Interviewer: The starting design is a nanobody against a GNAT family acetyltransferase from Lachnospiraceae.

Target sequence: MIDRHSLLALNFYKKSPFTGSDGNMRYRVEKIEFPIPDTEDEKEVKLQATIWPGPFAFAKTDEEKMTRQTADFSEEGLCALVDWLNEKQPEF

Starting nanobody: QVQLVESGGGLVQPGGSLRLSCVASGFTDRPKYMNWFRQAPGKEREFVAGVFWDDGDTYYADSVKGRFTVSRDDAKNTVYLQMNSLKPEDTGVYYCKRVSDYYDDELWGQGTQVTVSS

Co-folded model of the target and the binder:
Amino acid sequence: MIDRHSLLALNFYKKSPFTGSDGNMRYRVEKIEFPIPDTEDEKEVKLQATIWPGPFAFAKTDEEKMTRQTADFSEEGLCALVDWLNEKQPEF
Amino acid sequence: QVQLVESGGGLVQPGGSLRLSCVASGFTDRPKYMNWFRQAPGKEREFVAGVFWDDGDTYYADSVKGRFTVSRDDAKNTVYLQMNSLKPEDTGVYYCKRVSDYYDDELWGQGTQVTVSS
């Protein structure tokens, strides 16, 4: 089971993805950006969790094995992703 | 064989200090970052502190900020955790975690026990 305190503070994700695992489930949580409609250069920032089965790291795992979920770039979004990770973990 | 070895734990009174070390060996790449985690009995592992390997920038859990300092020695593939003003709630087994693009981060050592008790 993944606890919110097993992940890092929100500000970490402004700079870097974070990777971890729970049993055979690997996960990566990261900032992503989407273009904002009706603007030329502005982007909306969100969090994304990616999960995949072990035993290999993100860069060595086929995209076909990956599942993703997005959330707002906020404390509430991180907590929602933790809930999603725990919901998915039994499938691994 | 890749390996992470934590050391430097012990028994200390509240207000005391300890310095932990984690030596990484057998890895063929540079880490992106290394983190310290801790686990008290019956609890999940929780994040404590970490360091980005390229620029040395550090980050901390709120519960240890101002009391703990992480540092690294790139030449020795070692990360350190200086723990000051220790409290009973800092008690647990301390583990380091190495994250890179190539190696699986499910590689945990045995950890090092820190006990803060009067």

How does it sit on the target?

Designer: All the structures and binding effects here are computed predictions, not experimental results. Numbering runs sequentially along each chain and follows no antibody scheme.

The nanobody's Y33, F37, F47, F52 and Y59 cover a hydrophobic patch formed by target L8, F12 and F18. In CDR2, D55 and D57 form salt bridges with target K15, while CDR3 reaches target T19, S21 and R26. Framework residues 44 to 47 lie along the target's N-terminal segment. Each design is compared with the best so far, the reference.

Interviewer: The first design combines Y33L and Y59L. What do those tyrosines do?

Designer: Both touch target F12. Y33 also hydrogen-bonds to the backbone of target P17, and Y59 contacts target L8. With the leucines, computed binding goes down. No reliable pose emerges, but leucine may cover the patch less well than a flat ring.

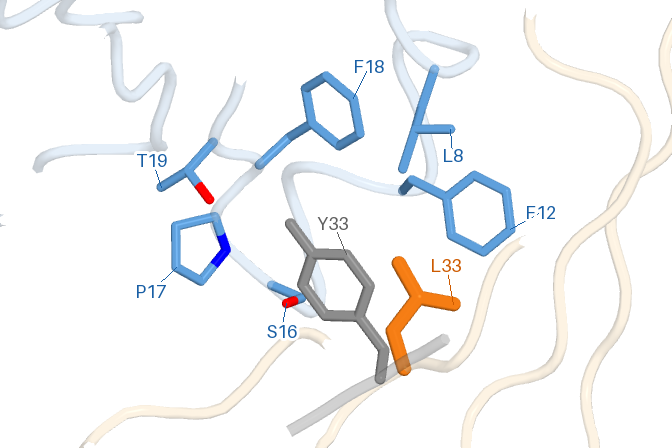
Y33L near target L8, F12, P17 and F18, with the old side chain gray, the new one orange and target residues blue. In every panel, a dashed line is a polar contact in that particular model; a bond that most other predictions lack is treated as absent in the text.

Interviewer: What about Y33F with N35L?

Designer: Y33 has its ring contact and hydrogen bond, while N35 only grazes target L8 and F18. This is a much better predicted binder and becomes the reference. F33 keeps target F12 without the hydrogen bond, L35 rests against target L8 and F18, and Y59 shifts from target L8 to N11. A more continuous nonpolar surface probably helps, though neither substitution can take the credit alone.

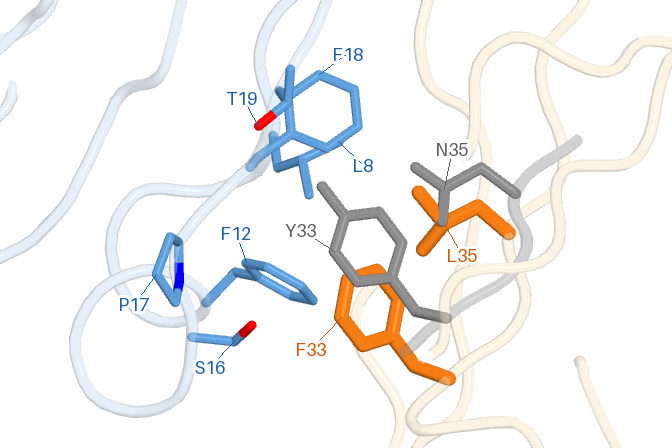
Y33F and N35L beside target L8, F12, P17 and F18.

Interviewer: With those carried forward, how do F52Y and E106G fare?

Designer: F52 lies against target F12, K15 and S16; E106 hydrogen-bonds to target S21 and touches R26. The calculation strongly disfavors the pair and cannot place the nanobody with confidence. The added hydroxyl may fit poorly, or glycine may cost contacts and loosen CDR3.

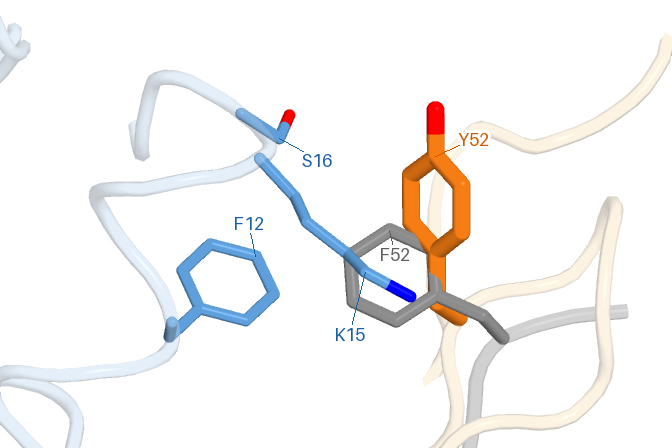
F52Y beside target F12, K15 and S16.

Interviewer: And D104L with D105L?

Designer: D104 forms a salt bridge with target R26, and D105 just brushes target T19. Computed binding goes down sharply. The pose is uncertain, but two leucines would remove negative charge near the arginine.

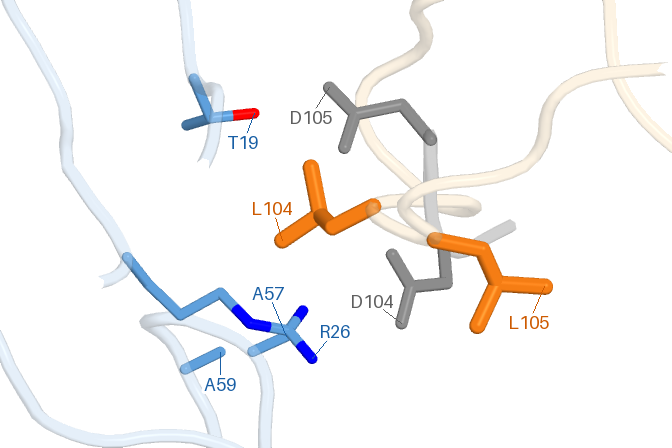
D104L and D105L near target T19, R26, A57 and A59.

Interviewer: What does Y103F do?

Designer: Y103 has no consistent contact with the target. Predicted binding is essentially unchanged, so the reference stays. F103 finds no steady partner either, although E106 gains contact with target S21. The hydroxyl seems to matter little here.

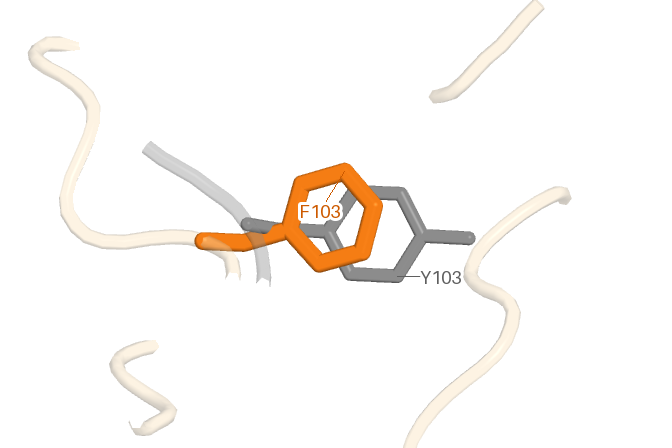
Y103F, with no target residue close enough to be drawn.

Interviewer: How about F52L with D55N?

Designer: F52 spans target F12, K15 and S16, and D55 pairs with that lysine. By the model, this design is far less likely to bind. It has no dependable pose, and losing the ring, the charge or both could be responsible.

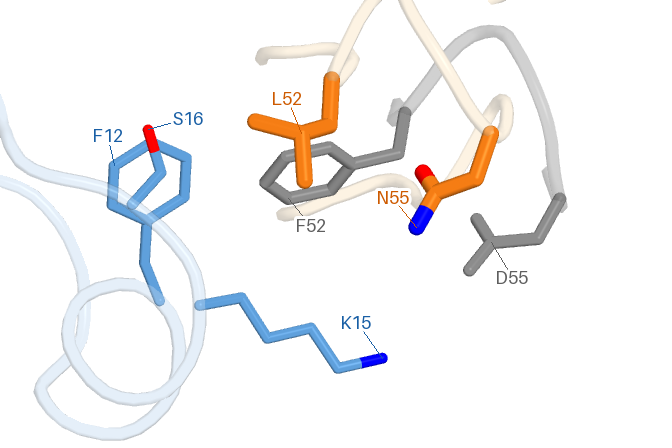
F52L and D55N beside target F12, K15 and S16.

Interviewer: What happens with D57Y and Y59S?

Designer: D57 is the other partner of target K15, while Y59 rests on target N11 and F12. The result is a much poorer predicted binder with no clear placement. A ring at 57 apparently cannot make up for removing both an acid and the ring at 59.

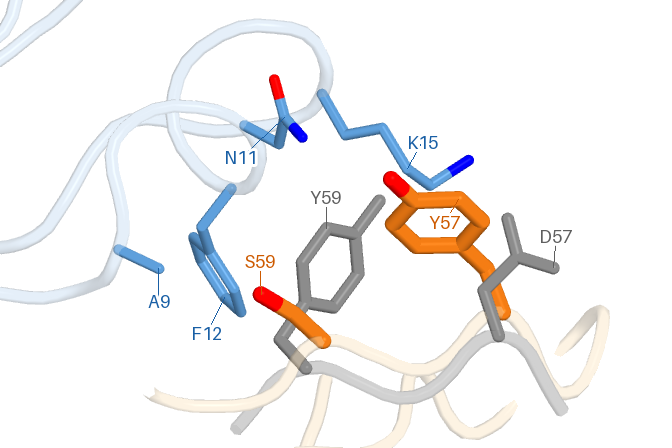
D57Y and Y59S near target A9, N11, F12 and K15.

Interviewer: And D104L by itself?

Designer: This replaces the aspartate paired with target R26 but keeps D105. It is predicted to diminish binding, though less than the double leucine design. L104 makes no steady contact, so the lost salt bridge is the likely cost. The comparison suggests that D105L does additional harm.

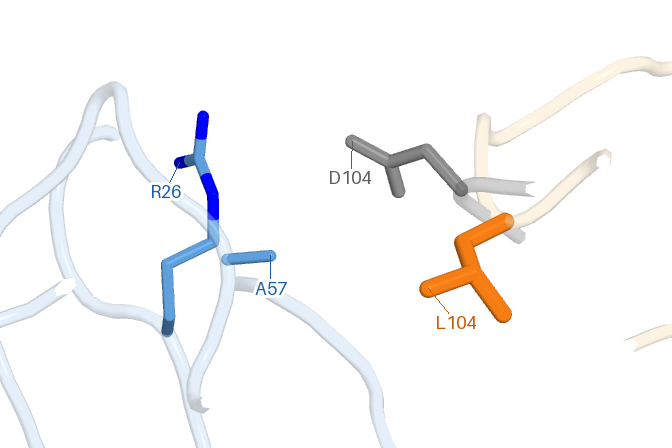
D104L near target R26 and A57.

Interviewer: What about D57N alone?

Designer: D57 bridges to target K15, and with asparagine there, computed binding goes down steeply. No trustworthy pose remains. Since asparagine is nearly the same size as aspartate, the negative charge is probably what matters.

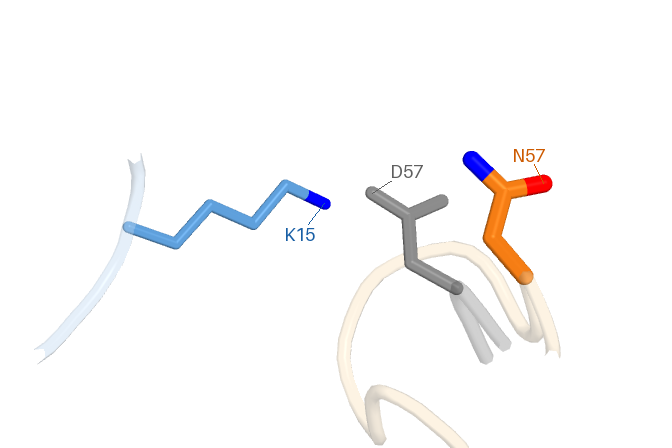
D57N beside target K15.

Interviewer: How does F33W with D55N do?

Designer: F33 touches target F12, and D55 pairs with target K15. This design is heavily disfavored by the calculation, and its position is unresolved. Tryptophan may crowd the patch, but the missing charge could also explain it.

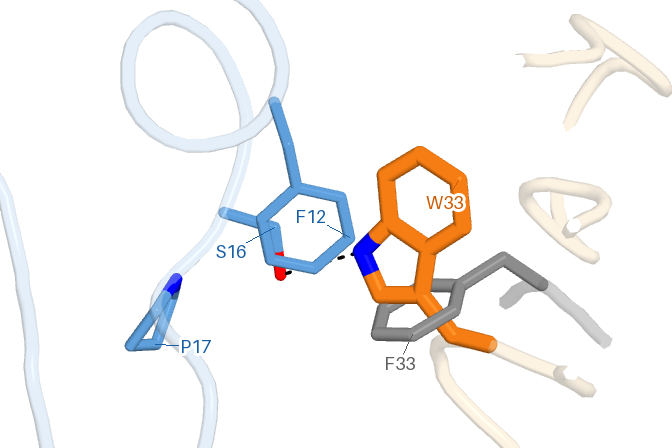
F33W near target F12, S16 and P17.

Interviewer: And L35F with Y59H?

Designer: L35 sits against target L8 and F18, and Y59 against target N11 and F12. Together the substitutions are predicted to diminish binding greatly. Without a reliable structure, I can only suggest that phenylalanine is too bulky or histidine too polar.

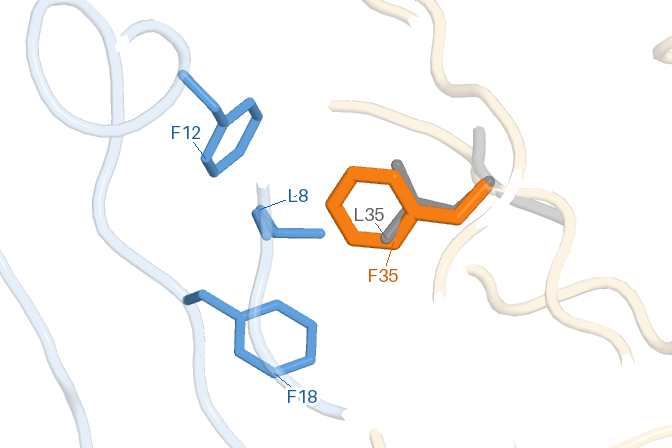
L35F beside target L8, F12 and F18.

Interviewer: What does K97Y do?

Designer: In the reference, K97 leans on target F18. Tyrosine is predicted to boost binding greatly, and this design becomes the reference. Y97 keeps that contact and hydrogen-bonds to the backbone of target T19. Its ring plausibly suits the hydrophobic patch better than a charged side chain, while still offering a polar group to the strand.

Elsewhere, F33 gains target S16, L35 gains target F12 and Y59 gains target K15. D104 loses its salt bridge with target R26, so that particular pairing appears dispensable here.

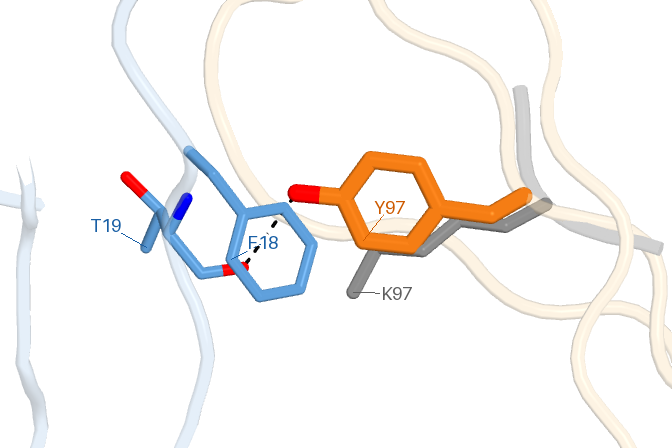
K97Y beside target F18 and T19.

Interviewer: With Y97 in place, what about K32Y and D105N?

Designer: K32 only skims target K15 and S16, while D105 now pairs with target R26 and touches A57. The design is much less likely to bind, by the model, and has no settled pose. Neutralizing the arginine's partner is a plausible cause, though the ring at 32 may contribute.

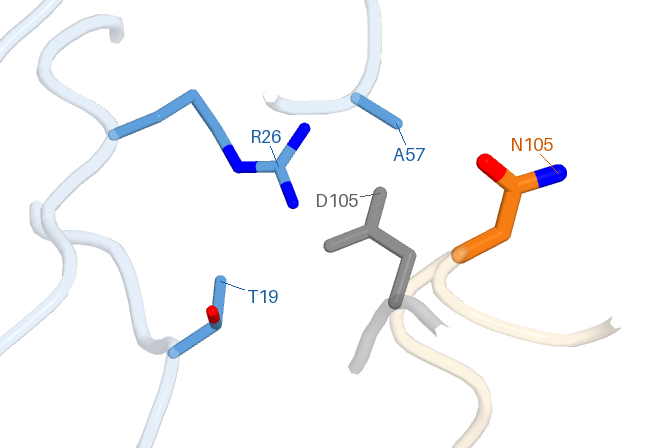
D105N laid onto the reference pose, near target T19, R26 and A57.

Interviewer: And F52I with D55L?

Designer: F52 still covers target F12, K15 and S16, with D55 bridging to the lysine. Computed binding goes far down, and the model finds no convincing arrangement. As with F52L and D55N, the ring and the acid disappear together, so their effects cannot be separated.

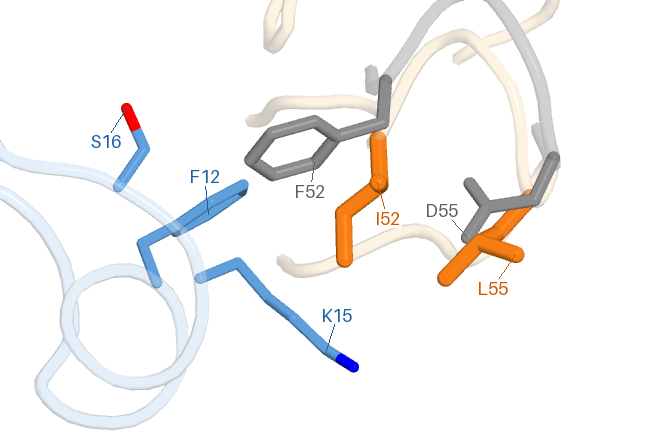
F52I and D55L beside target F12, K15 and S16.

Interviewer: How does F33L fare on its own?

Designer: F33 contacts target F12 and S16. Leucine makes this a much poorer predicted binder. L33 retains only target F12. Although F47 also picks up that residue, Y59 loses target K15 and D105 loses its bridge to target R26. Hydrophobicity alone seems insufficient; the ring's shape may help seat the wider interface.

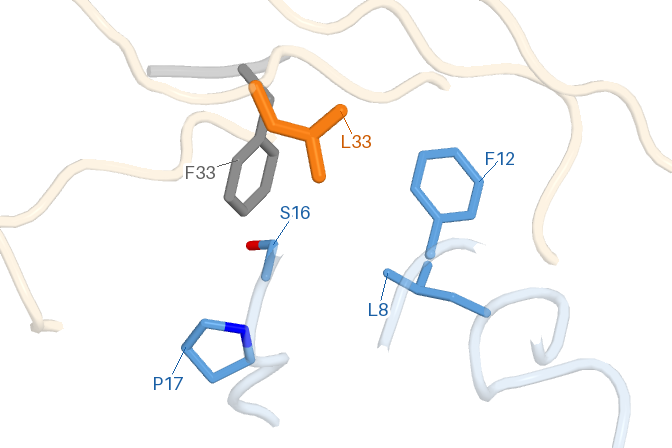
F33L near target L8, F12, S16 and P17.

Interviewer: What about L35W with F52A?

Designer: L35 meets target L8, F12 and F18, and F52 meets target F12, K15 and S16. The calculation disfavors this by a wide margin, leaving the pose undetermined. Tryptophan may overfill one site while alanine leaves a gap at the other.

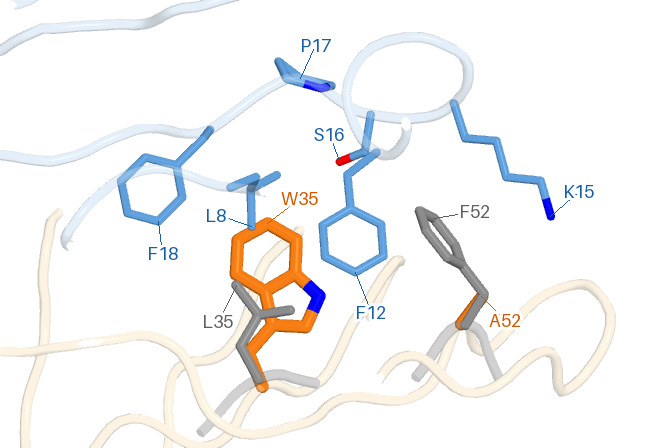
L35W and F52A near target L8, F12, K15, S16 and F18.

Interviewer: And D29S with Y103F?

Designer: Neither original residue touches the target consistently. Computed binding goes up, making this the reference. S29 still has no steady partner, but F103 now lies against target A59 and K60, while E106 loses a salt bridge with target R26. The less polar ring may settle more easily on that target loop. However, Y103F alone is neutral in the earlier reference, so the gain could depend on S29 or Y97.

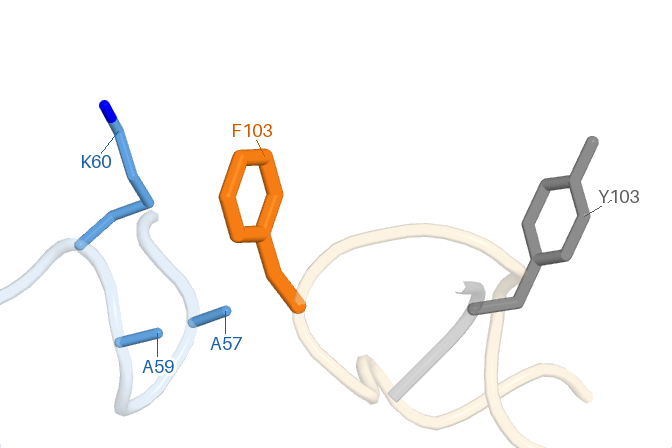
Y103F near target A57, A59 and K60, with the previous binder laid onto the new pose.

Interviewer: From there, what happens with F33Y and Y97K, which restore two starting residues?

Designer: F33 touches target F12 and S16; Y97 touches target F18 and bonds to the T19 backbone. The reversal is predicted to diminish binding severely. Y33 regains its hydrogen bond to target P17 but loses S16, and K97 bonds to target T19 but loses F18. Contacts also vanish between L35 and target F12, E44 and target I2, and D105 and target A57. Close packing appears to be worth more here than an extra hydrogen bond.

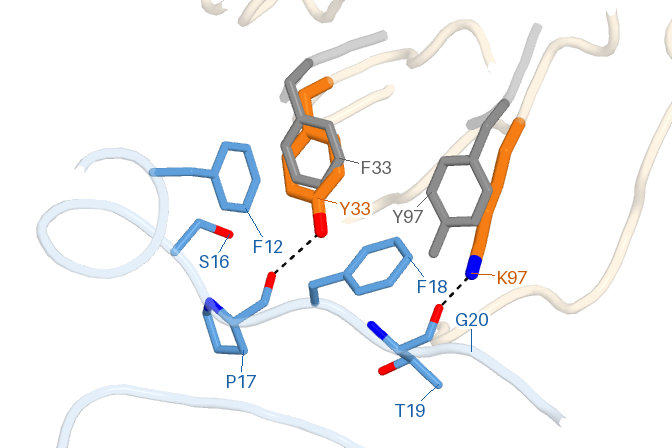
F33Y and Y97K near target F12, S16, P17, F18 and T19.

Interviewer: What does K32H do?

Designer: In this reference, K32 hydrogen-bonds to the backbone of target K15. With histidine, computed binding goes down a long way. H32 bonds to target S16 instead, and F103 trades target K60 for P17. D105 loses target R26 and A57, while E106 takes over the salt bridge. The shorter side chain may shift how the loops sit, though the contacts don't clearly explain so large a drop.

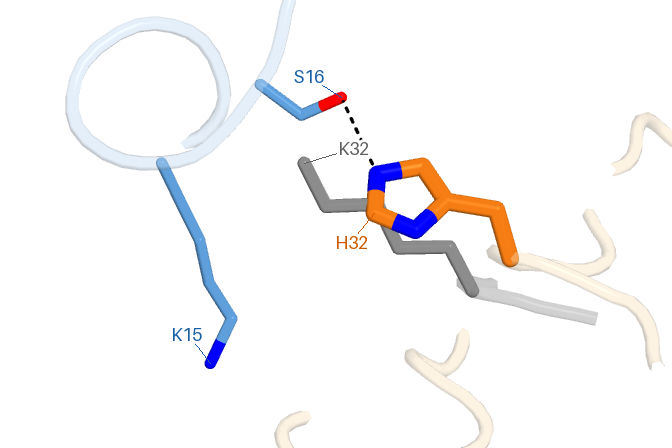
K32H beside target K15 and S16.

Interviewer: Which design is best overall?

Designer: The one carrying D29S, Y33F, N35L, K97Y and Y103F. It is a far better predicted binder than the start, with a confidently modelled interface.

Its sequence: QVQLVESGGGLVQPGGSLRLSCVASGFTSRPKFMLWFRQAPGKEREFVAGVFWDDGDTYYADSVKGRFTVSRDDAKNTVYLQMNSLKPEDTGVYYCYRVSDYFDDELWGQGTQVTVSS

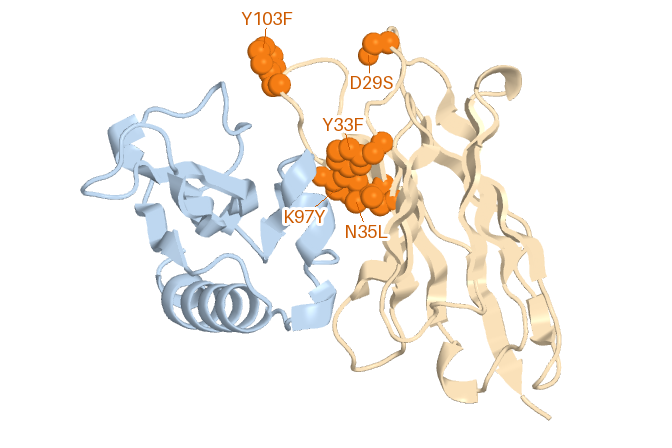
The whole final complex, with the target pale blue, the binder pale orange and side chains that differ from the start as orange spheres.

Interviewer: What does this target want from a binder?

Designer: The predictions favor a closely fitted nonpolar surface over target L8, F12 and F18: phenylalanine at binder position 33, leucine at 35 and tyrosine at 97, which also bonds to the target backbone. They favor keeping F52 and Y59 too, although the evidence for those and for L35 comes only from paired substitutions.

Around that core, they favor aspartates at 55 and 57 facing target K15, with the clearest case for 57, along with lysine at 32 and an acidic CDR3 residue near target R26. Phenylalanine at 103 can add contact with target A59 and K60. Framework F37 and residues 44 to 47 also carry the modelled interface, including backbone hydrogen bonds to target H5 and S6, but no substitution probes them.

By these predictions, the things to avoid are neutralizing the acids that face the target's positive charges, putting leucine at 33 or histidine at 32, and probably forcing larger rings into 33 or 35.